# Mutational analysis of a minibinder against a Bacillota helix-turn-helix protein

The target is a helix-turn-helix protein from Bacillota, possibly a single domain of it.

Target sequence: MLNEKIKLFMRERGIKQSFLKNKLGMTASTCNAMLNGNRGISAEEYFKICDALKVPLDYFKDIENEEV

Starting binder sequence: SKKFKRRLKTVARSLRRDVKLAKKIKKKKPNNPEVKKLGKIFKSIARKIKYLARNLEKNPEKPSDKDKKLLKEIEDSLLEVLIKLVRLAKAINQ

This is the structural model for those sequences.
């Protein structure tokens, strides 16, 4: 699930939800709901996420949560 | 369980949002072949979501391994849609 892949990426790198929330211009509760998979990610939000995290748009395609 | 049901609801909402954006893009660039390809992908995803929703109603406690795999396929397809929409929106958005 894309939302979980993004949350894991941020956790592994110490990136705070407040950083991402500010980049997306959303409330803390909305950002937390998004990262926990309780809402989807819009195209505008996805662009801002990839830009903020310094990753290309296709970065999360090949990353599996079960890469273990 | 609860995680599967939540993920299915999330992909259904994401599909509706993405369809809306694609319609806006189509209005501005009606002849773009990538927009036409998105339409076909949307129909395929919608059919798969309906199938999983029906299966979940019949067996709400225990989604099959096949159903779990299909949900992952839907999620992967929606990521492809998201990437295409971002690229299309950037080409329009100035």
């Amino acid at each position: 699930m894309l939302n979980e892949k993004i949350k894991l990426f941020m956790r592994e790198r110490g990136i705070k939800q407040s950083f991402l929330k500010n980049k997306l211009g959303m409330t803390a509760s909305t950002c937390n709901a998004m990262l926990n998979g309780n809402r989807g990610i819009s195209a505008e939000e996805y662009f801002k996420i990839c830009d903020a995290l310094k990753v290309p748009l296709d970065y999360f395609k090949d990353i599996e949560n079960e890469e273990v | 369980s609860k995680k599967f049901k939540r993920r299915l609801k999330t992909v259904a909402r994401s599909l509706r949002r993405d369809v809306k954006l694609a319609k806006k893009i189509k209005k501005k660039k009606p002849n773009n072949p990538e927009v036409k390809k998105l339409g076909k992908i949307f129909k395929s995803i919608a059919r798969k979501i309906k199938y999983l929703a029906r299966n979940l109603e019949k067996n709400p406690e225990k989604p099959s391994d096949k159903d779990k795999k299909l949900l992952k396929e839907i999620e992967d397809s929606l990521l492809e849609v998201l990437i295409k929409l971002v690229r299309l929106a950037k080409a329009i958005n100035q």

All structures and binding effects described here are computational predictions, not measurements.

## Round 1: T10H/L79M

Judged against the starting binder, the T10H/L79M variant's predicted hold on the target is far looser. Originally, Thr10 in the binder's first helix grazes target Met1 and the Gly37–Gly40 loop, while Leu79 in its third helix packs against target Leu2, Tyr46, Phe60 and Lys61. The variant has no reliable bound model, so the loss cannot be traced to either mutation.

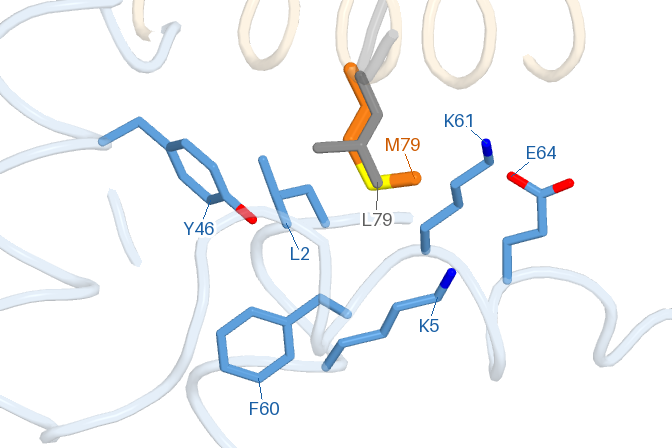
L79M near target Leu2, Tyr46, Phe60 and Lys61, with the old side chain in gray, the new one in orange and target residues in blue. The close-ups each come from a single predicted structure, whose polar contacts are dashed; the text follows the consensus of the predictions, so the two can differ.

## Round 2: T10V/K90L

Here T10V/K90L raises predicted binding. Valine, similar in shape to threonine but without the hydroxyl, packs against target Arg39. In the third helix, Leu90 keeps the lysine's contact with target Phe47 and offers the ring an uncharged partner. Binder Arg6 also gains hydrogen bonds to the backbone of target Asn36 and Gly37. Better nonpolar packing at either site could explain the gain, and the variant becomes the working design.

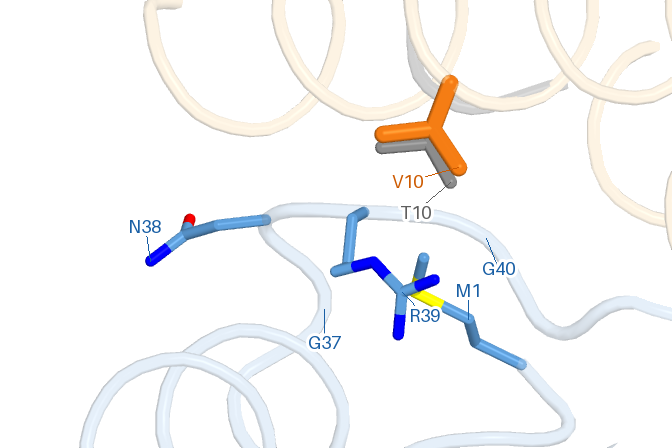
T10V beside target Met1 and Gly37–Gly40.

## Round 3: R7I/E75F/L85F

The R7I/E75F/L85F substitutions greatly reduce predicted affinity for the target. Binder Arg7 (first helix) and Glu75 (third helix) both pack against target Met1; Phe75 preserves that contact, but Ile7 does not. Phe85, like the leucine, only brushes target Ala43. Binder Asp76 gains a salt bridge to target Lys5, yet binder Lys3 loses its bridge to target Glu4 and Arg6 loses its backbone hydrogen bonds, suggesting a less secure first helix. The mutations are discarded.

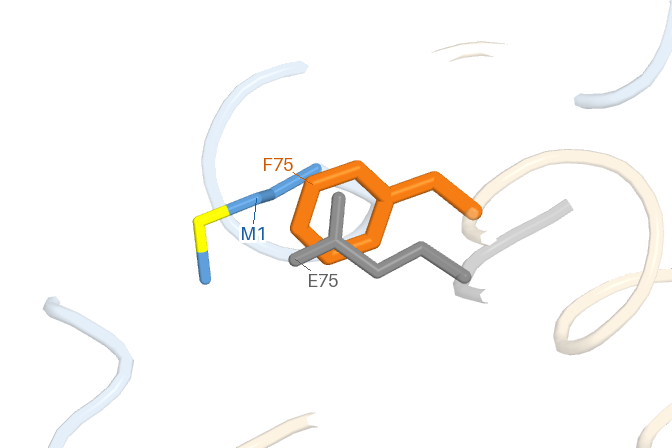
E75F beside target Met1.

## Round 4: R7Y/E75K

The R7Y/E75K variant shows poorer predicted binding and is not kept. Both new side chains still pack against target Met1, but the binder's Lys3 salt bridge and Arg6 hydrogen bonds again disappear. Touching Met1 seems insufficient, and the original charges at binder positions 7 and 75 may help position the surrounding residues.

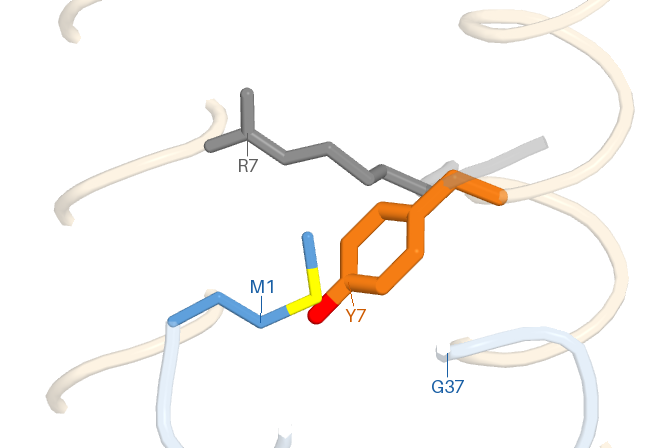
R7Y near target Met1 and Gly37.

## Round 5: V10K/E75D/L82I

Relative to the working design, the modelled hold of V10K/E75D/L82I is far looser, and it is set aside. Lys10 exchanges the valine's packing on target Arg39 for packing and a backbone hydrogen bond at Gly37, while Asp75 stays on target Met1. In the third helix, Leu82 spans target Ala43 and Tyr46, whereas Ile82 retains only Tyr46, perhaps because it branches closer to the backbone. The binder's Lys3 salt bridge and Arg6 hydrogen bonds are also lost.

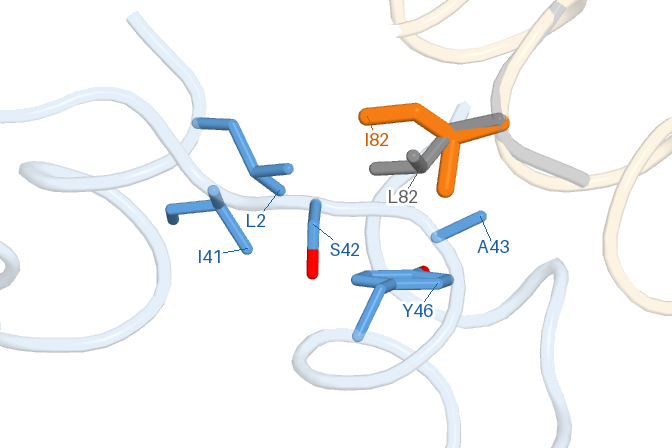
L82I near target Leu2, Ile41, Ser42, Ala43 and Tyr46.

## Round 6: N32D/E80D

Here N32D/E80D keeps predicted binding about steady. Binder position 32 lies in a loop and makes no lasting target contact in either form. In the third helix, the shorter Asp80 gives up the glutamate's packing on target Lys61 but keeps the salt bridge, so the charge may matter more than the length. The working design is unchanged.

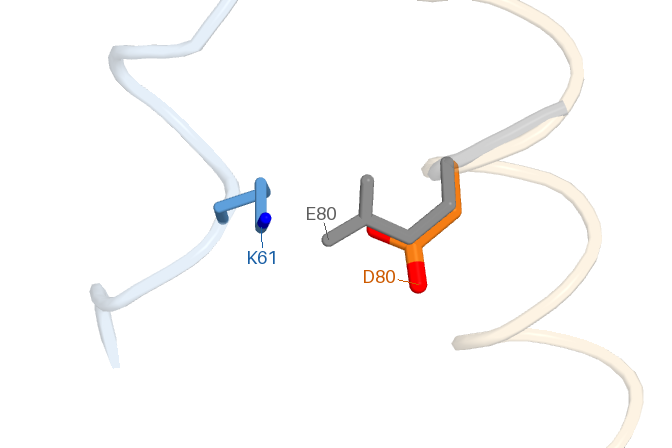
E80D beside target Lys61.

## Round 7: V10E/K72Q

The V10E/K72Q substitutions reduce computed affinity and are dropped. Glu10 packs on target Gly40 and hydrogen-bonds to its backbone, but abandons Arg39 and forms no salt bridge with it. Binder position 72 stays peripheral, grazing target Met1 instead of Glu64, while binder Glu75 loses its packing on Met1. As with lysine, a new backbone hydrogen bond from position 10 comes with no overall benefit.

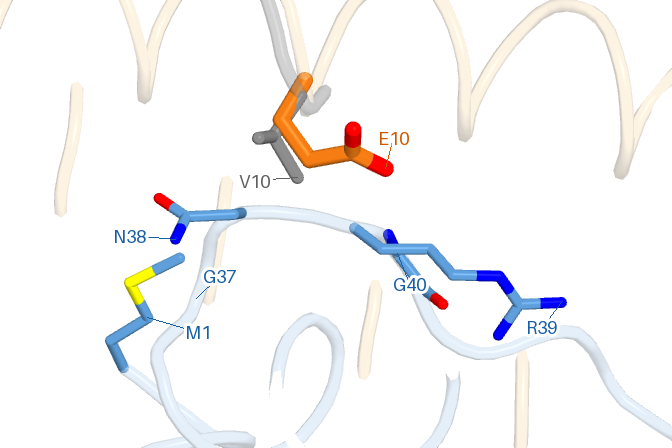
V10E beside target Met1 and Gly37–Gly40.

## Round 8: R13K/R17M/L82S

The R13K/R17M/L82S variant shows much poorer predicted binding and is not adopted. Position 13 in the binder's first helix remains marginal. Met17 keeps the arginine's packing on target Ser42 and adds Gly40, but its side chain cannot donate the hydrogen bond to the Ile41 backbone. Small, polar Ser82 touches target Ala43 but no longer Tyr46. These losses plausibly outweigh new hydrogen bonds from binder Ser14 and Asp18 to the target backbone.

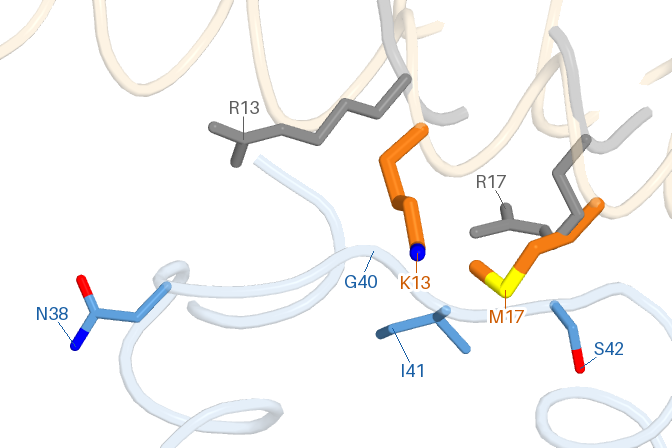
R17M and R13K near target Asn38, Gly40, Ile41 and Ser42.

## Round 9: K3E/L21R

Compared with the working design, the predicted hold of K3E/L21R is neither appreciably firmer nor looser, so it is not carried forward. Reversing the charge at binder position 3 removes the salt bridge to target Glu4, and Arg21 loses the leucine's faint contact with target Ala43. Binder Leu82 and Leu85 gain packing on target Ser42 and Ala43, respectively. Either this compensates or the bridge contributes little, so its loss alone is unlikely to explain the earlier declines.

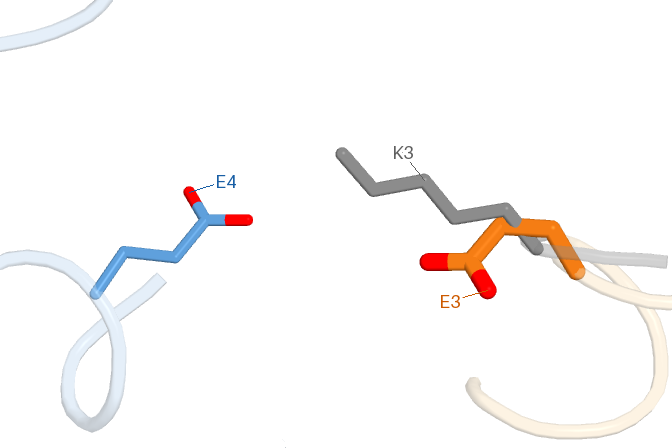
K3E near target Glu4.

## Round 10: V10Y/L79Q

Here V10Y/L79Q sharply lowers predicted binding, and the working design stands. The binder adopts a different pose, in which Tyr10 packs against target Arg39 and Glu45 and hydrogen-bonds to Glu45 and the backbone of Gly40 and Ser42. Gln79 leaves the leucine's site among target Leu2, Tyr46, Phe60 and Lys61 and merely grazes Ile41. A polar amide probably suits that largely hydrophobic site poorly, although the bulky tyrosine could also drive the shift.

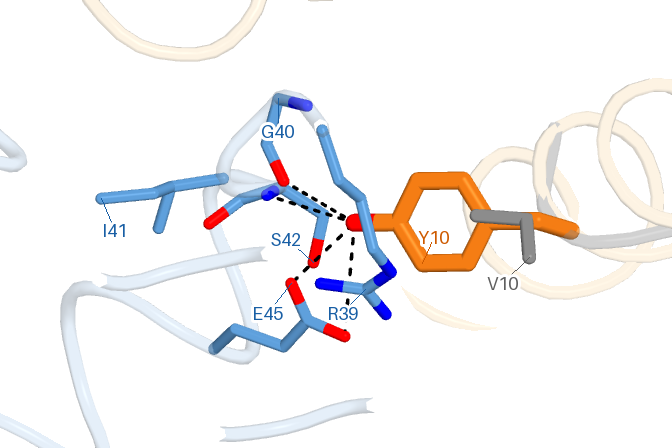
V10Y near target Arg39–Ser42 and Glu45, with the old binder superimposed on the new pose.

## Round 11: R7E/S14P/L79F

The R7E/S14P/L79F substitutions strongly reduce modelled affinity and are discarded. Phe79 keeps all the leucine's partners, but Glu7 largely withdraws from target Met1. Pro14 packs on target Gly40, Ile41 and Ser42, where serine only skimmed Gly40; proline, however, lacks the amide hydrogen that a helix needs. With the binder's Lys3 salt bridge and Arg6 hydrogen bonds gone, a disturbed first helix is plausible, though the larger ring at position 79 may contribute.

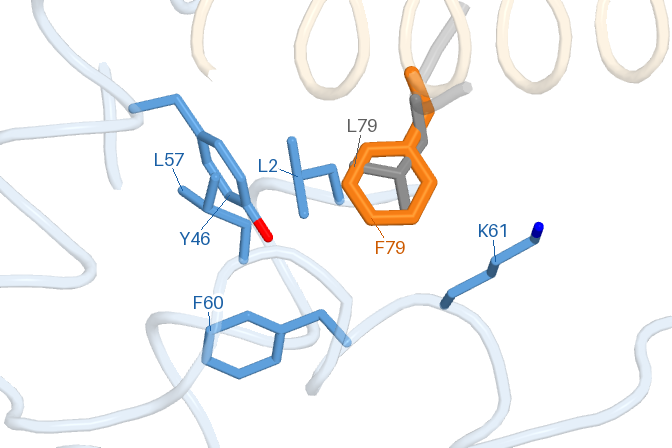
L79F among target Leu2, Tyr46, Leu57, Phe60 and Lys61.

## Round 12: L82A/V86I

The L82A/V86I variant shows poorer computed binding and is not retained. Ala82 keeps target Ala43 but cannot reach Tyr46. One helical turn along, Ile86 adds Tyr46 to the valine's contacts with target Ala43, Phe47 and Leu57. This extra bulk may not make up for the missing leucine, and binder Lys3 and Glu75 also lose their contacts with target Glu4 and Met1.

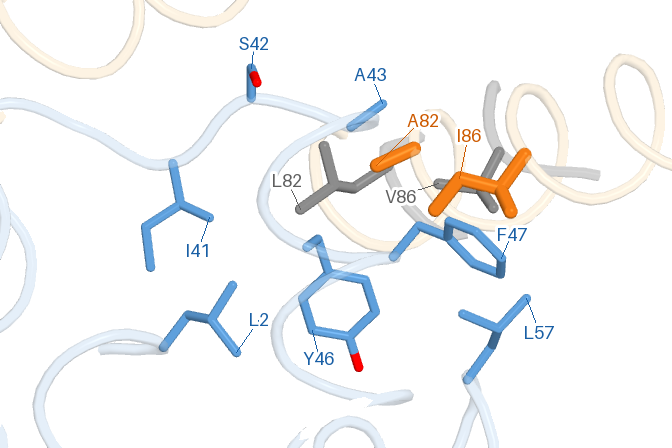
V86I and L82A near target Ala43, Tyr46, Phe47 and Leu57.

## Round 13: E75A/L79A/E80F

Against the working design, the expected hold of E75A/L79A/E80F is far looser, and the mutations are dropped. Ala75 still touches target Met1, but Ala79 retains only target Leu2, losing Tyr46, Phe60 and Lys61. Phe80 cannot form a salt bridge and only skims Lys61. An underfilled hydrophobic site and a lost charge pair are both likely costs, and the binder's Arg6 hydrogen bonds disappear too.

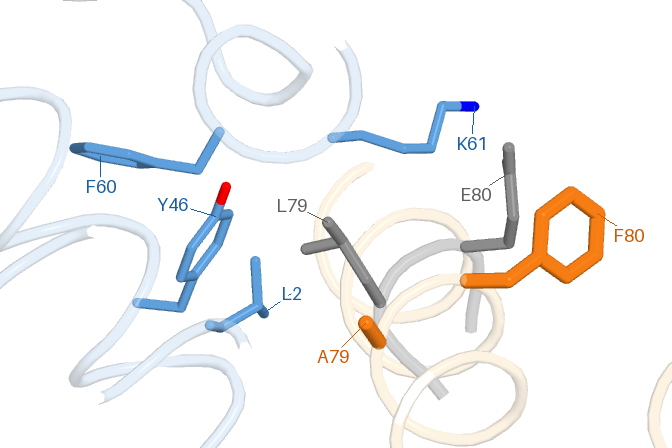
L79A and E80F near target Leu2, Tyr46, Phe60 and Lys61.

## Round 14: K3R/D18Y/A89L

Here K3R/D18Y/A89L raises predicted binding. Arg3 keeps the salt bridge to target Glu4 and extends to pack on Glu67. In the first helix, Tyr18 hydrogen-bonds to the backbone of target Ile41, where the short aspartate made no lasting contact. In the third, Leu89 lightly touches target Ala43, which the alanine did not reach. Binder Val10 also gains packing on target Met1. Longer side chains seem to broaden the interface while sparing its centre, though none can be credited individually. This variant becomes the working design.

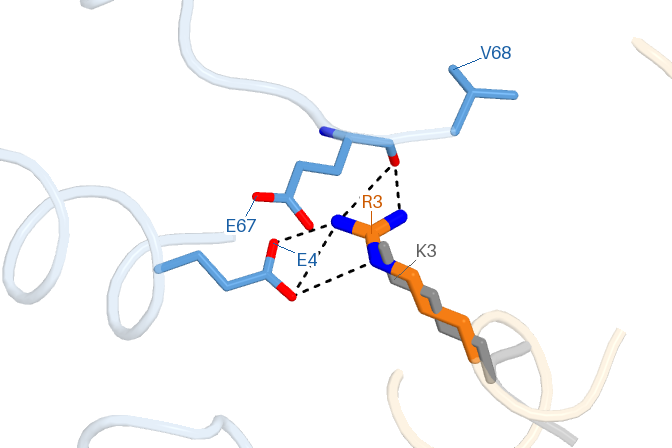
K3R near target Glu4, Glu67 and Val68.

## Round 15: R3E/L82A/I83S

The R3E/L82A/I83S substitutions greatly reduce predicted affinity and are discarded. The pose changes: Glu3 leaves target Glu4 and Glu67, and Ala82 meets target Phe47 instead of Ala43 and Tyr46. Ser83 loses all the isoleucine's packing on target Leu57, Asp58 and Lys61. Since glutamate at position 3 is tolerated in round 9, shrinking the adjacent hydrophobic residues of the third helix is the likelier cause.

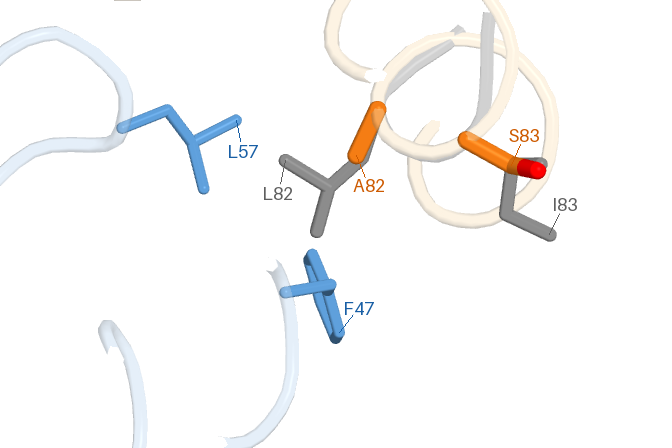
L82A and I83S near target Phe47 and Leu57, with the old binder superimposed on the new pose.

## Round 16: L21A/E75R/I83V

The L21A/E75R/I83V variant shows much poorer modelled binding and is set aside. Ala21 loses only a faint contact with target Ala43, Arg75 still packs on target Met1, and Val83 keeps the isoleucine's partners. Binder Val10 and Glu80 lose packing on target Met1 and Lys61, but new salt bridges form elsewhere. The contacts do not explain so large a decline.

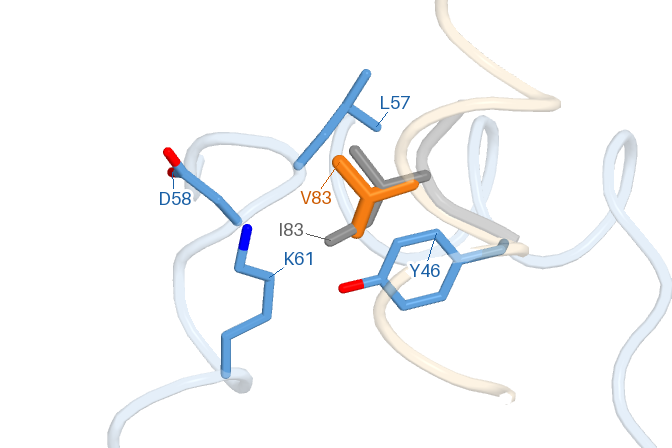
I83V near target Tyr46, Leu57, Asp58 and Lys61.

## Round 17: Y18N/E80D

Judged against the working design, the predicted hold of Y18N/E80D is looser, so it is not kept. Asn18 hydrogen-bonds to the backbone of target Ile41 and Ala43 and packs on Ser42, while Asp80 retains the salt bridge to target Lys61. However, binder Arg6, Val10 and Arg17 lose their packing on target Asn38, Arg39 and Ser42, respectively. E80D is tolerated in round 6, which points tentatively to Y18N and a rearranged fit along this target loop.

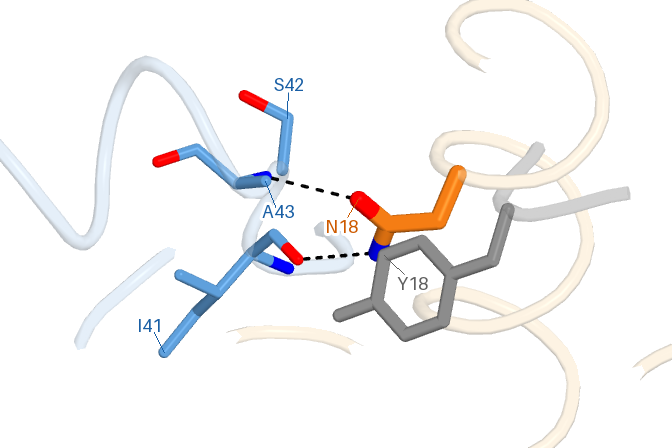
Y18N beside target Ile41, Ser42 and Ala43.

## Final design and target preferences

The best design combines T10V/K90L with K3R/D18Y/A89L. It is predicted to bind far better than the starting binder, with a confidently modelled interface.

Final binder sequence: SKRFKRRLKVVARSLRRYVKLAKKIKKKKPNNPEVKKLGKIFKSIARKIKYLARNLEKNPEKPSDKDKKLLKEIEDSLLEVLIKLVRLLLAINQ

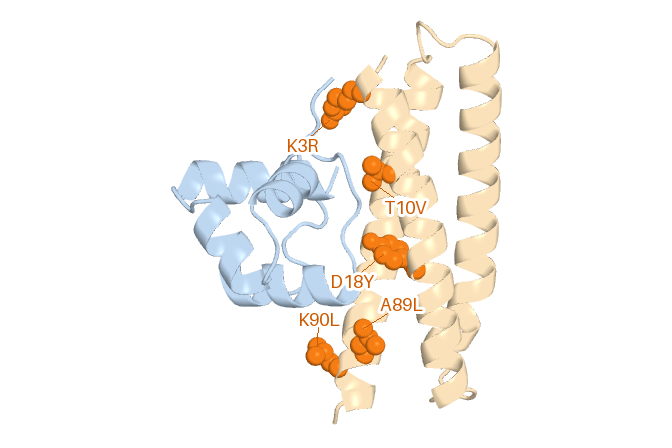
The final complex, with the target in pale blue, the binder in pale orange and side chains that differ from the start as orange spheres.

The predictions favor an aliphatic face on the binder's third helix: Leu79 against target Leu2, Phe60 and Lys61; Leu82 against Ala43 and Tyr46; Ile83 against Leu57, Asp58 and Lys61; Val86 against Ala43, Tyr46, Phe47 and Leu57; and Leu90 against Phe47. Beside this face, an acidic residue at binder position 80 pairs with target Lys61.

On the first helix, they favor compact, nonpolar Val10 against target Met1 and Arg39, with long side chains nearby. Binder Arg6 and Tyr18 hydrogen-bond to the backbone of target Gly37 and Ile41, and binder Arg17 packs on target Ser42 despite the nearby like charge of Arg39. Binder Arg3 pairs with target Glu4, although a bridge there appears dispensable.

The predictions disfavor small or polar replacements at binder positions 79, 82 and 83, charged or bulky residues at position 10, and proline within the first helix. Even conservative changes at positions 79, 82 and 83 occur only in weaker variants, as do replacements of binder Arg7 and Glu75, which both contact target Met1. Because every round combines mutations, these preferences remain inferences, but they consistently favor preserving the hydrophobic centre and extending contacts around its edge.